The target is a TonB C-terminal domain-containing protein.

Target sequence: MKRLLFMAALLLTAAYSRAQQTMAFPFQGGKDVMMDFFKKNVVIPEELKKTKATGTAVLKFTADPKGAIKKIVVYYADDYTIAVPFIDALKKSDRKWIIPDDEKLHDFVISFTVNLIMPDGKASAATQKQVYDSYRQRKPIWASNPVPLDMTTLLPAIITTY

Starting minibinder: AIRLLEFLQILFKGDDKVEREFRKLFRLFEELRDKIESGDFTKKEKKKLIEKIKKKHKKFMKTVKNKTIRELFEIFFSSMIDFYFRFF

This is the structural model for those sequences.
Amino acid sequence: MKRLLFMAALLLTAAYSRAQQTMAFPFQGGKDVMMDFFKKNVVIPEELKKTKATGTAVLKFTADPKGAIKKIVVYYADDYTIAVPFIDALKKSDRKWIIPDDEKLHDFVISFTVNLIMPDGKASAATQKQVYDSYRQRKPIWASNPVPLDMTTLLPAIITTY
Amino acid sequence: AIRLLEFLQILFKGDDKVEREFRKLFRLFEELRDKIESGDFTKKEKKKLIEKIKKKHKKFMKTVKNKTIRELFEIFFSSMIDFYFRFF
């Protein structure tokens, strides 16, 4: 019960903040611009592609009133090497963020996922083994003390495929 | 991916019903992982377990009322289910 009331209050707070900012998505140019920006700026290294790497990272970042990124924290990563290209892409979004007018700093949470596309039913046994071996060798990391989402904005996820 | 689910469990701490339903879902993923790693089940048994996971995932999502948290979990579950379905 208490957690559901907390989550409802968080939802209402997010809606209220949007109304005060004339319903602007917190990325300059809007949601579609942000999605396109990350589509162009997430670059999966060839080394990762060769190993058939897949995975997700969840990043928290903090922005100021100029939209500048002041801090990036890896909340979770399936493997740190997966997080690196996502951190790099996020850094390129410096000065593109919009925060509430009366805040000095604002926290955002965004997830990035890289998936592998295989031809329908045509992956060789060797390729399937390579994908499975890569998956099993991942070494997840996570923050020991992530903050609740009550004061953060959760952004749409970014999915990259190769 | 199972470690991602463990991380996300923090979001439900203090809500007994949501946490209980999440643990039921999580145990099915652990079973899937263990059986894949051991090689100790057939393709038919794997498909059946994946369908059980999909059903339990739908039940779990009904207990999560926060729209933002629902979106996060939907993304992670869909990606993980697609991976297991396509590659294992």

All structures and binding effects here were inferred by computation, not observed in an experiment.

With Asn66→Pro and Ile75→Ala, the first mutant appeared, in the prediction, to bind less tightly than the starting design. Proline stiffens a binder loop and alanine removes hydrophobic bulk from helix 4, but neither design could be placed reliably on the target, so no contact explained the drop. The start remained the working design.

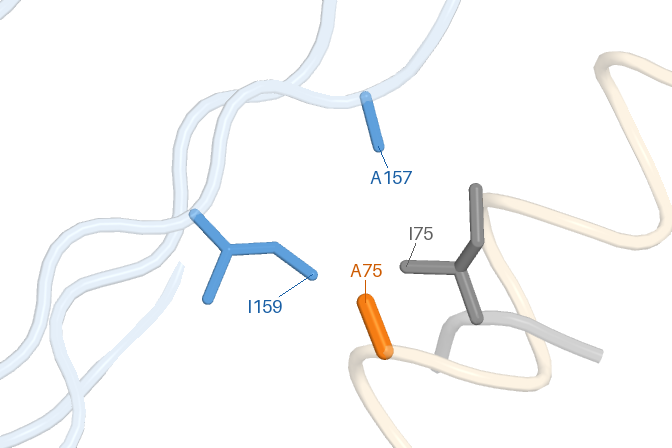
Ile75→Ala with target Ala157 and Ile159; close-ups show the old side chain in gray, the new one in orange and target residues in blue. Here and below, any dashes link polar atoms that lie close in one sampled model; the description keeps to bonds found in a majority of the models.

Ala1→Phe and Phe87→Arg, placed in the working design, seemed unfavorable to predicted binding. They added an aromatic ring at the N-terminus and traded one for a charge on helix 4. The binding mode stayed uncertain, leaving the cause open, and both were dropped.

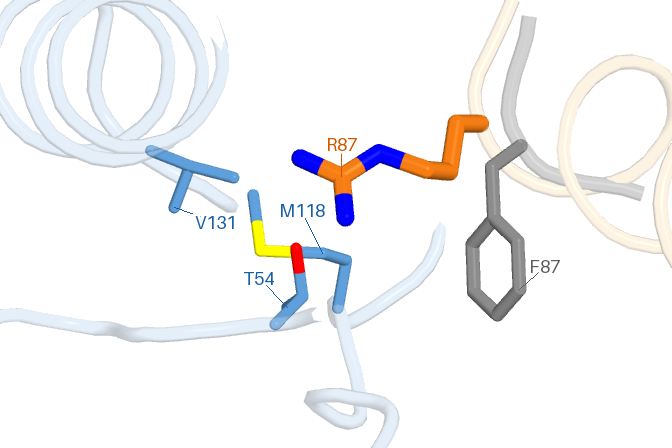
Phe87→Arg with target Thr54, Met118 and Val131, the old binder overlaid on the new pose.

Swapping in Leu4→Ala and Asp15→Leu left the binder with about the same computed affinity. Trimming a helix 1 side chain and making a loop residue hydrophobic still gave no dependable pose, and neither was kept.

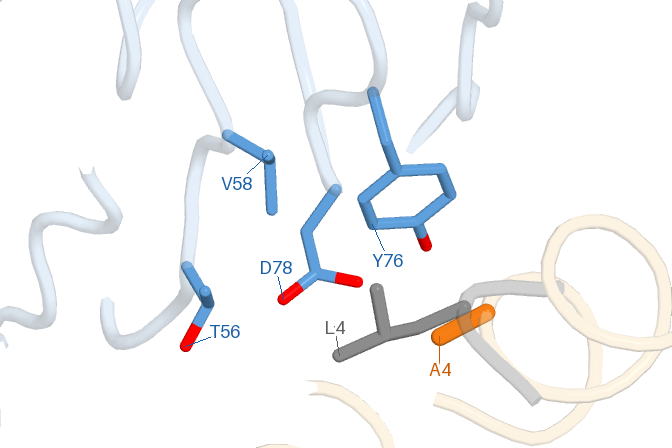
Leu4→Ala with target Thr56, Val58, Tyr76 and Asp78.

With Leu11→Phe and Ser79→Gln in place, the model suggested better binding. There was now a credible pose. Phe11, on helix 1, rested against target loop residues Pro146 and Leu149, while Gln79, on helix 4, hydrogen-bonded to Thr113 on a target strand. Aromatic rings pack well against proline, and glutamine reaches farther than serine, so either could have helped. This mutant became the working design.

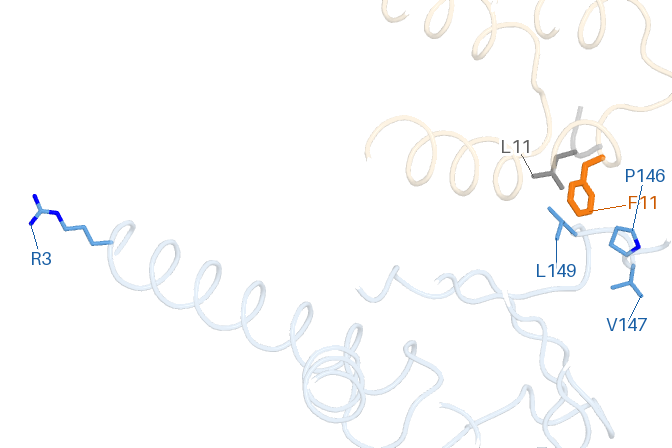
Leu11→Phe with target Arg3, Pro146, Val147 and Leu149.

With Arg3→Asp and Arg33→Glu, predicted affinity rose. Binder Arg3, on helix 1, had lain against target Tyr76, Pro140 and Trp142. Aspartate kept the first two contacts and formed a salt bridge with target Arg138. On helix 2, Arg33 had no lasting contact, whereas Glu33 packed against target Tyr135 and hydrogen-bonded to it. Acidic groups probably suited this arginine- and tyrosine-bearing surface better, though the two effects could not be separated. Both were carried forward.

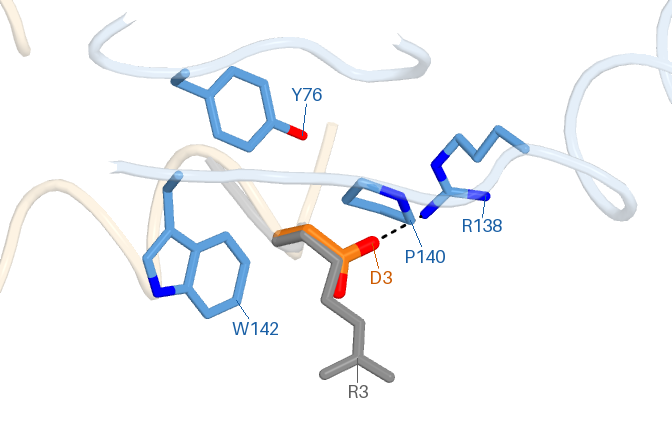
Arg3→Asp with target Tyr76, Arg138, Pro140 and Trp142.

With Ile10→Asn and Phe76→Leu, the modelled binder appeared to hold the target more tightly. Asn10 touched target Pro146, as isoleucine had. On helix 4, binder Phe76 had covered target Thr56, Val58 and Ser111, while leucine met only Val58. Elsewhere, binder Phe7 gained Pro146, binder Thr68 lost target Leu154, and binder Lys43 came near the like charge of target Lys122. These contacts did not readily explain the gain, although the smaller leucine may have let the helices settle better. The pair entered the working design.

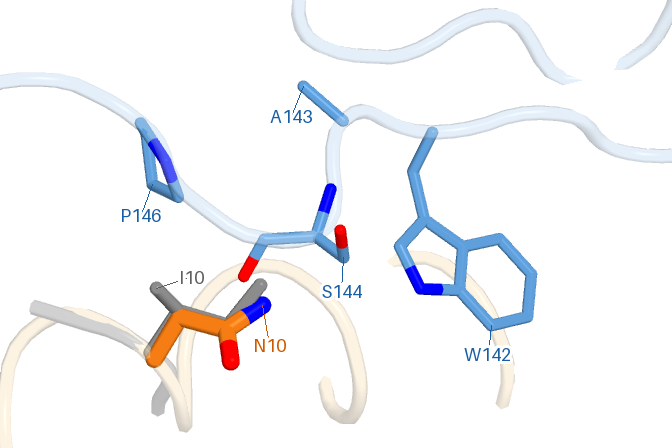
Ile10→Asn with target Trp142, Ala143, Ser144 and Pro146.

Leu76→Gln together with Arg86→Ile seemed strongly unfavorable to computed binding. Binder Gln76 gave up target Val58 for hydrogen bonds to Thr56 and Thr113. Farther along helix 4, Arg86 had touched target Met118 and hydrogen-bonded to the backbone of Leu116. Isoleucine kept Met118, added Gly121 and made a backbone hydrogen bond to Gln128. Binder Phe11 also lost target Pro146, and binder Asn66 lost its hydrogen bond to target Asp150. Burying an amide costs desolvation energy that new hydrogen bonds may not repay, but this mutant alone could not show which mutation hurt. It was set aside.

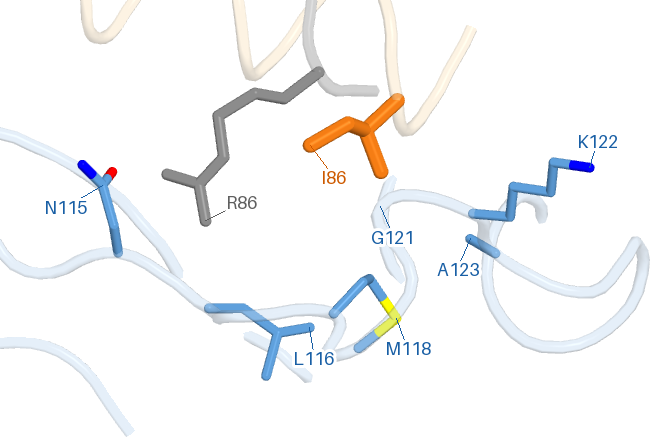
Arg86→Ile with target Asn115, Leu116, Met118, Gly121, Lys122 and Ala123.

Swapping in Glu6→Leu and Leu76→Arg gave a far weaker predicted binder. Leu6, on helix 1, lay against target Trp142 just as glutamate had. Binder Arg76 left target Val58 and formed a salt bridge with Asp78, but also approached the positive charge of Arg138. Binder Arg86 and Phe87 both lost target Leu116. The likelier culprit was position 76, where a salt bridge apparently could not replace hydrophobic packing. Neither mutation stayed.

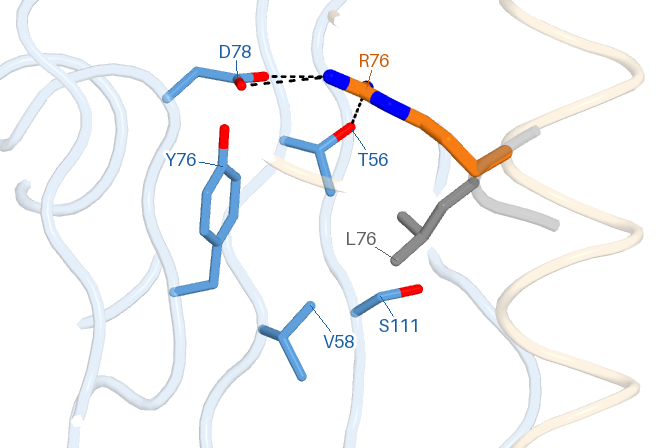
Leu76→Arg with target Thr56, Val58, Tyr76, Asp78 and Ser111.

With Asp3→Glu and Tyr84→Asn in place, binding was expected to be about the same. Glu3 kept the salt bridge to target Arg138 and the contacts with Pro140 and Trp142 that aspartate made in the working design, losing only Tyr76. On helix 4, the shorter Asn84 lost the hydrogen bond that tyrosine had made to target Tyr135. That bond was probably dispensable, unless the two changes offset each other. The working design stood.

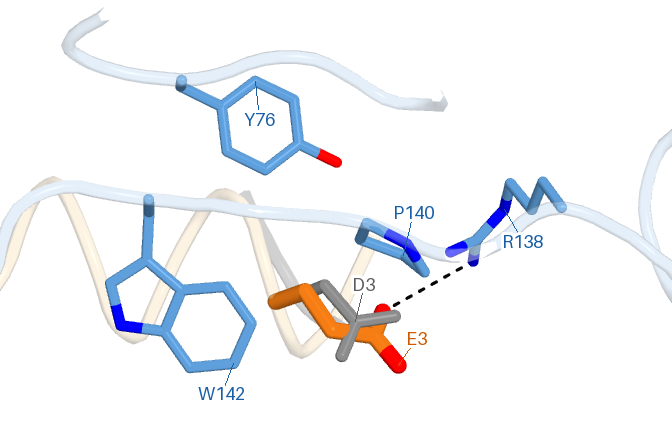
Asp3→Glu with target Tyr76, Arg138, Pro140 and Trp142.

With Glu71→Arg and Phe87→Leu, both on helix 4, computed affinity stayed roughly where it was. Glu71 had only grazed target Leu154, and the longer arginine settled against it. Phe87 had touched target Leu116, Met118 and Val131, while leucine retained Val131 and gained a backbone hydrogen bond to Gln128. A smaller hydrophobic residue thus seemed tolerable at 87, possibly with help from Arg71. Neither was adopted.

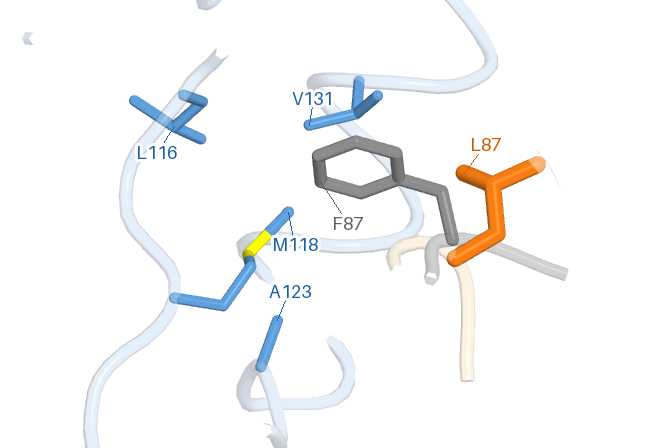
Phe87→Leu with target Leu116, Met118, Ala123 and Val131.

With Thr68→Tyr and Phe83→Ser, also on helix 4, the binder appeared in the model to bind much less tightly. Tyr68 met target Leu149, as threonine had, although nearby binder Asn66 lost its bond to target Asp150. Phe83 had packed against Val131 and Tyr135 on a target helix, and serine made no stable contact. Leaving that hydrophobic patch uncovered was the most plausible cause, though crowding by Tyr68 could not be excluded. The mutant was discarded.

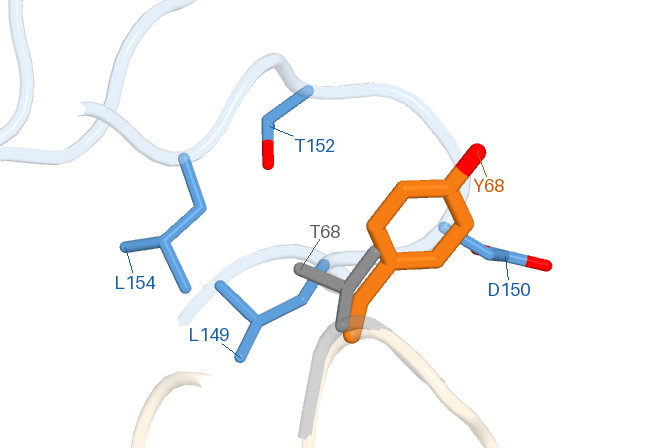
Thr68→Tyr with target Leu149, Asp150, Thr152 and Leu154.

Leu4→Phe and Ile36→Leu, added to the working design, seemed very unfavorable to predicted binding. Binder Phe4 kept leucine's contact with target Tyr76 and added a backbone hydrogen bond to it. On helix 2, Ile36 had rested on target Tyr132, and leucine lost that contact. The ring may have been too bulky for its site, or the lost packing may have mattered, but such modest contact changes did not explain so large a fall. The working design was unchanged.

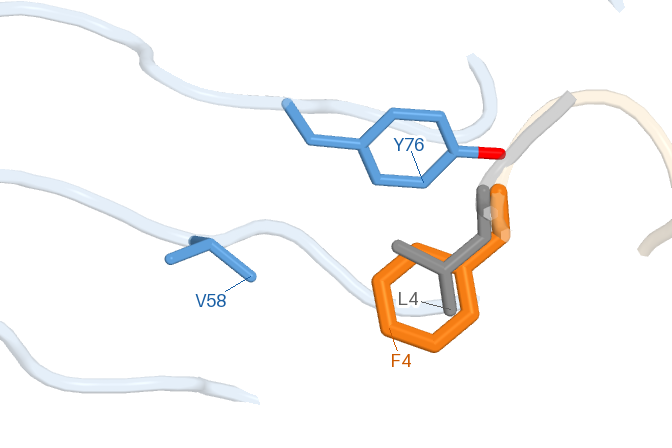
Leu4→Phe with target Val58 and Tyr76.

Swapping in Glu33→Phe and Asn66→Arg produced a much weaker binder by computation. Phe33 only brushed target Tyr135, forfeiting glutamate's hydrogen bond and close packing. In the binder loop, Arg66 replaced asparagine's hydrogen bond to target Asp150 with a salt bridge. Binder Asn10, Ile69 and Arg86 lost contacts too, suggesting a wider shift. An exposed salt bridge often adds little, and it may not have offset the loss at Tyr135. Both mutations were dropped.

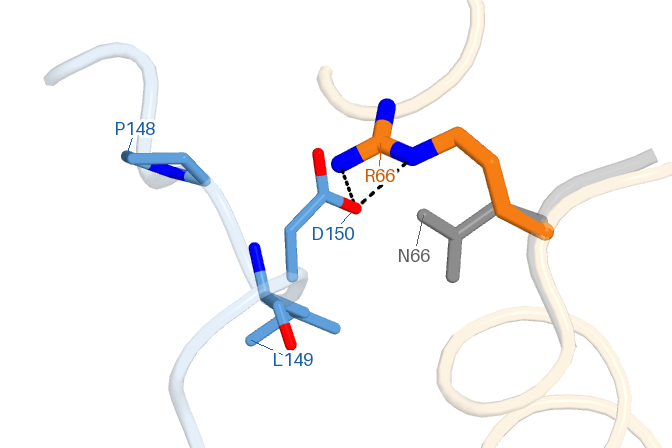
Asn66→Arg with target Pro148, Leu149 and Asp150.

With Asp3→Glu and Glu37→Tyr in place, the prediction pointed to essentially unchanged binding. Glu3 again kept the salt bridge to target Arg138 and lost Tyr76, so either acid seemed to serve. On helix 2, Glu37 had scarcely reached target Tyr132, whereas tyrosine spread across Tyr132, Tyr135 and Arg136. That extra contact brought no evident benefit, and the mutant was not kept.

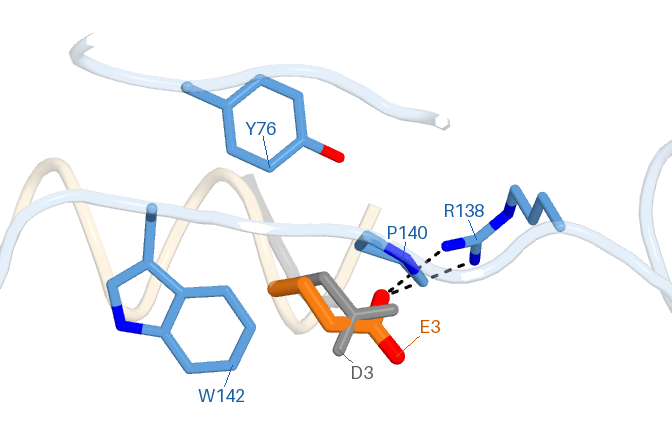
Asp3→Glu with target Tyr76, Arg138, Pro140 and Trp142.

With Leu76→Glu and Phe83→Tyr, modelled affinity fell sharply. Binder Glu76 lost target Val58 and sat near the like-charged Asp78. Tyr83 preserved phenylalanine's packing against target Val131 and Tyr135, although binder Ala1 and Glu33 lost contacts with that tyrosine. The added hydroxyl may have contributed, but glutamine, arginine and glutamate at binder position 76 had now each lost Val58 and accompanied a large drop. This suggested that the position needed to stay nonpolar, and the working design was retained.

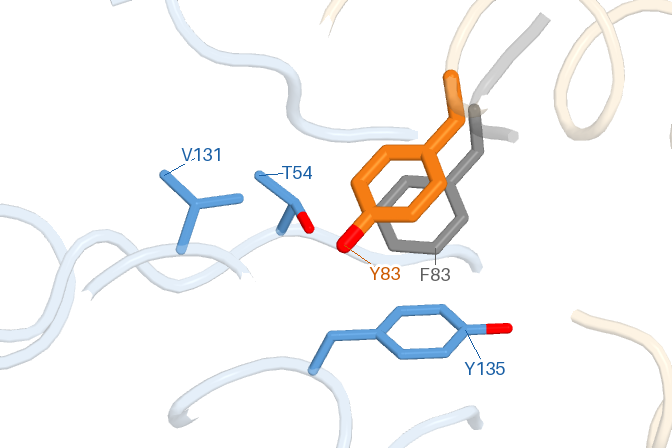
Phe83→Tyr with target Thr54, Val131 and Tyr135.

With Ile36→Leu and Arg86→Ile, the binder appeared, as computed, to bind more tightly. Leu36 only skimmed target Tyr132, where isoleucine had packed. Ile86 gave up arginine's bond to the target Leu116 backbone, but packed against Met118 and Val131 and made a backbone hydrogen bond to Gln128. Binder Phe87 moved from target Leu116 toward Gln128 and Tyr132, binder Gln79 gained target Ile159, and binder Lys43 was no longer close to target Lys122. Better hydrophobic packing at the end of helix 4 was a plausible explanation, though neither mutation was tested alone. Each had appeared earlier in a much poorer mutant, so their partners then, Leu4→Phe and Leu76→Gln, became the likelier causes of those losses. Both mutations were kept.

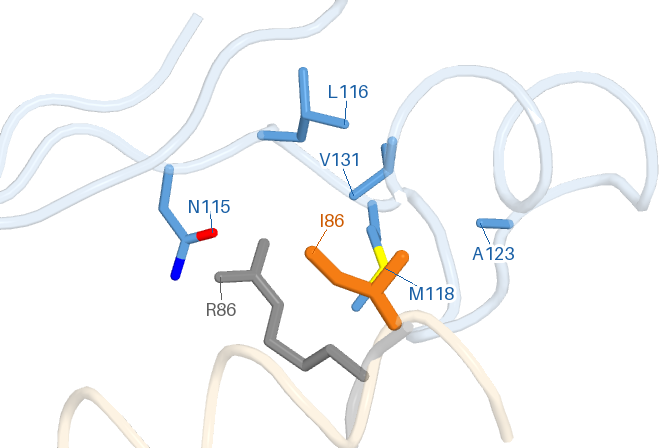
Arg86→Ile with target Asn115, Leu116, Met118, Ala123 and Val131.

That last mutant was the best overall, with a confidently modelled interface and far better predicted binding than the start. It carried Arg3→Asp, Ile10→Asn, Leu11→Phe, Arg33→Glu, Ile36→Leu, Phe76→Leu, Ser79→Gln and Arg86→Ile.

Final sequence: AIDLLEFLQNFFKGDDKVEREFRKLFRLFEELEDKLESGDFTKKEKKKLIEKIKKKHKKFMKTVKNKTIRELFEILFSQMIDFYFIFF

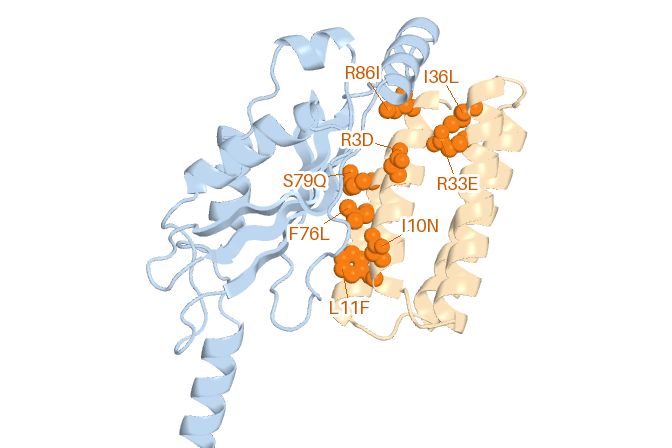
The whole final complex, with the target in pale blue, the binder in pale orange and side chains that differ from the start as orange spheres.

For this target, the predictions favored a largely hydrophobic interface carried by binder helices 1 and 4. On helix 1, that meant Leu4 against target Tyr76, Phe7 against Tyr75, Tyr76, Trp142 and Pro146, and Phe11 against Pro146 and Leu149. On helix 4, it meant Leu72 and Ile75 on target Leu154, leucine at 76 on target Val58, and Phe83, Ile86 and a hydrophobic residue at 87 around target Val131 and its neighbors.

Polar residues were favored at a few binder positions: an acid at 3 near target Arg138 (though the final model lacked that salt bridge), glutamate at 33 bonding to target Tyr135, and glutamine at 79 against target Thr113 and Ile159. The predictions argued most consistently against polar or charged residues at binder position 76. More tentatively, since mutations always came in pairs, they disfavored serine at 83 and phenylalanine at 4 or 33.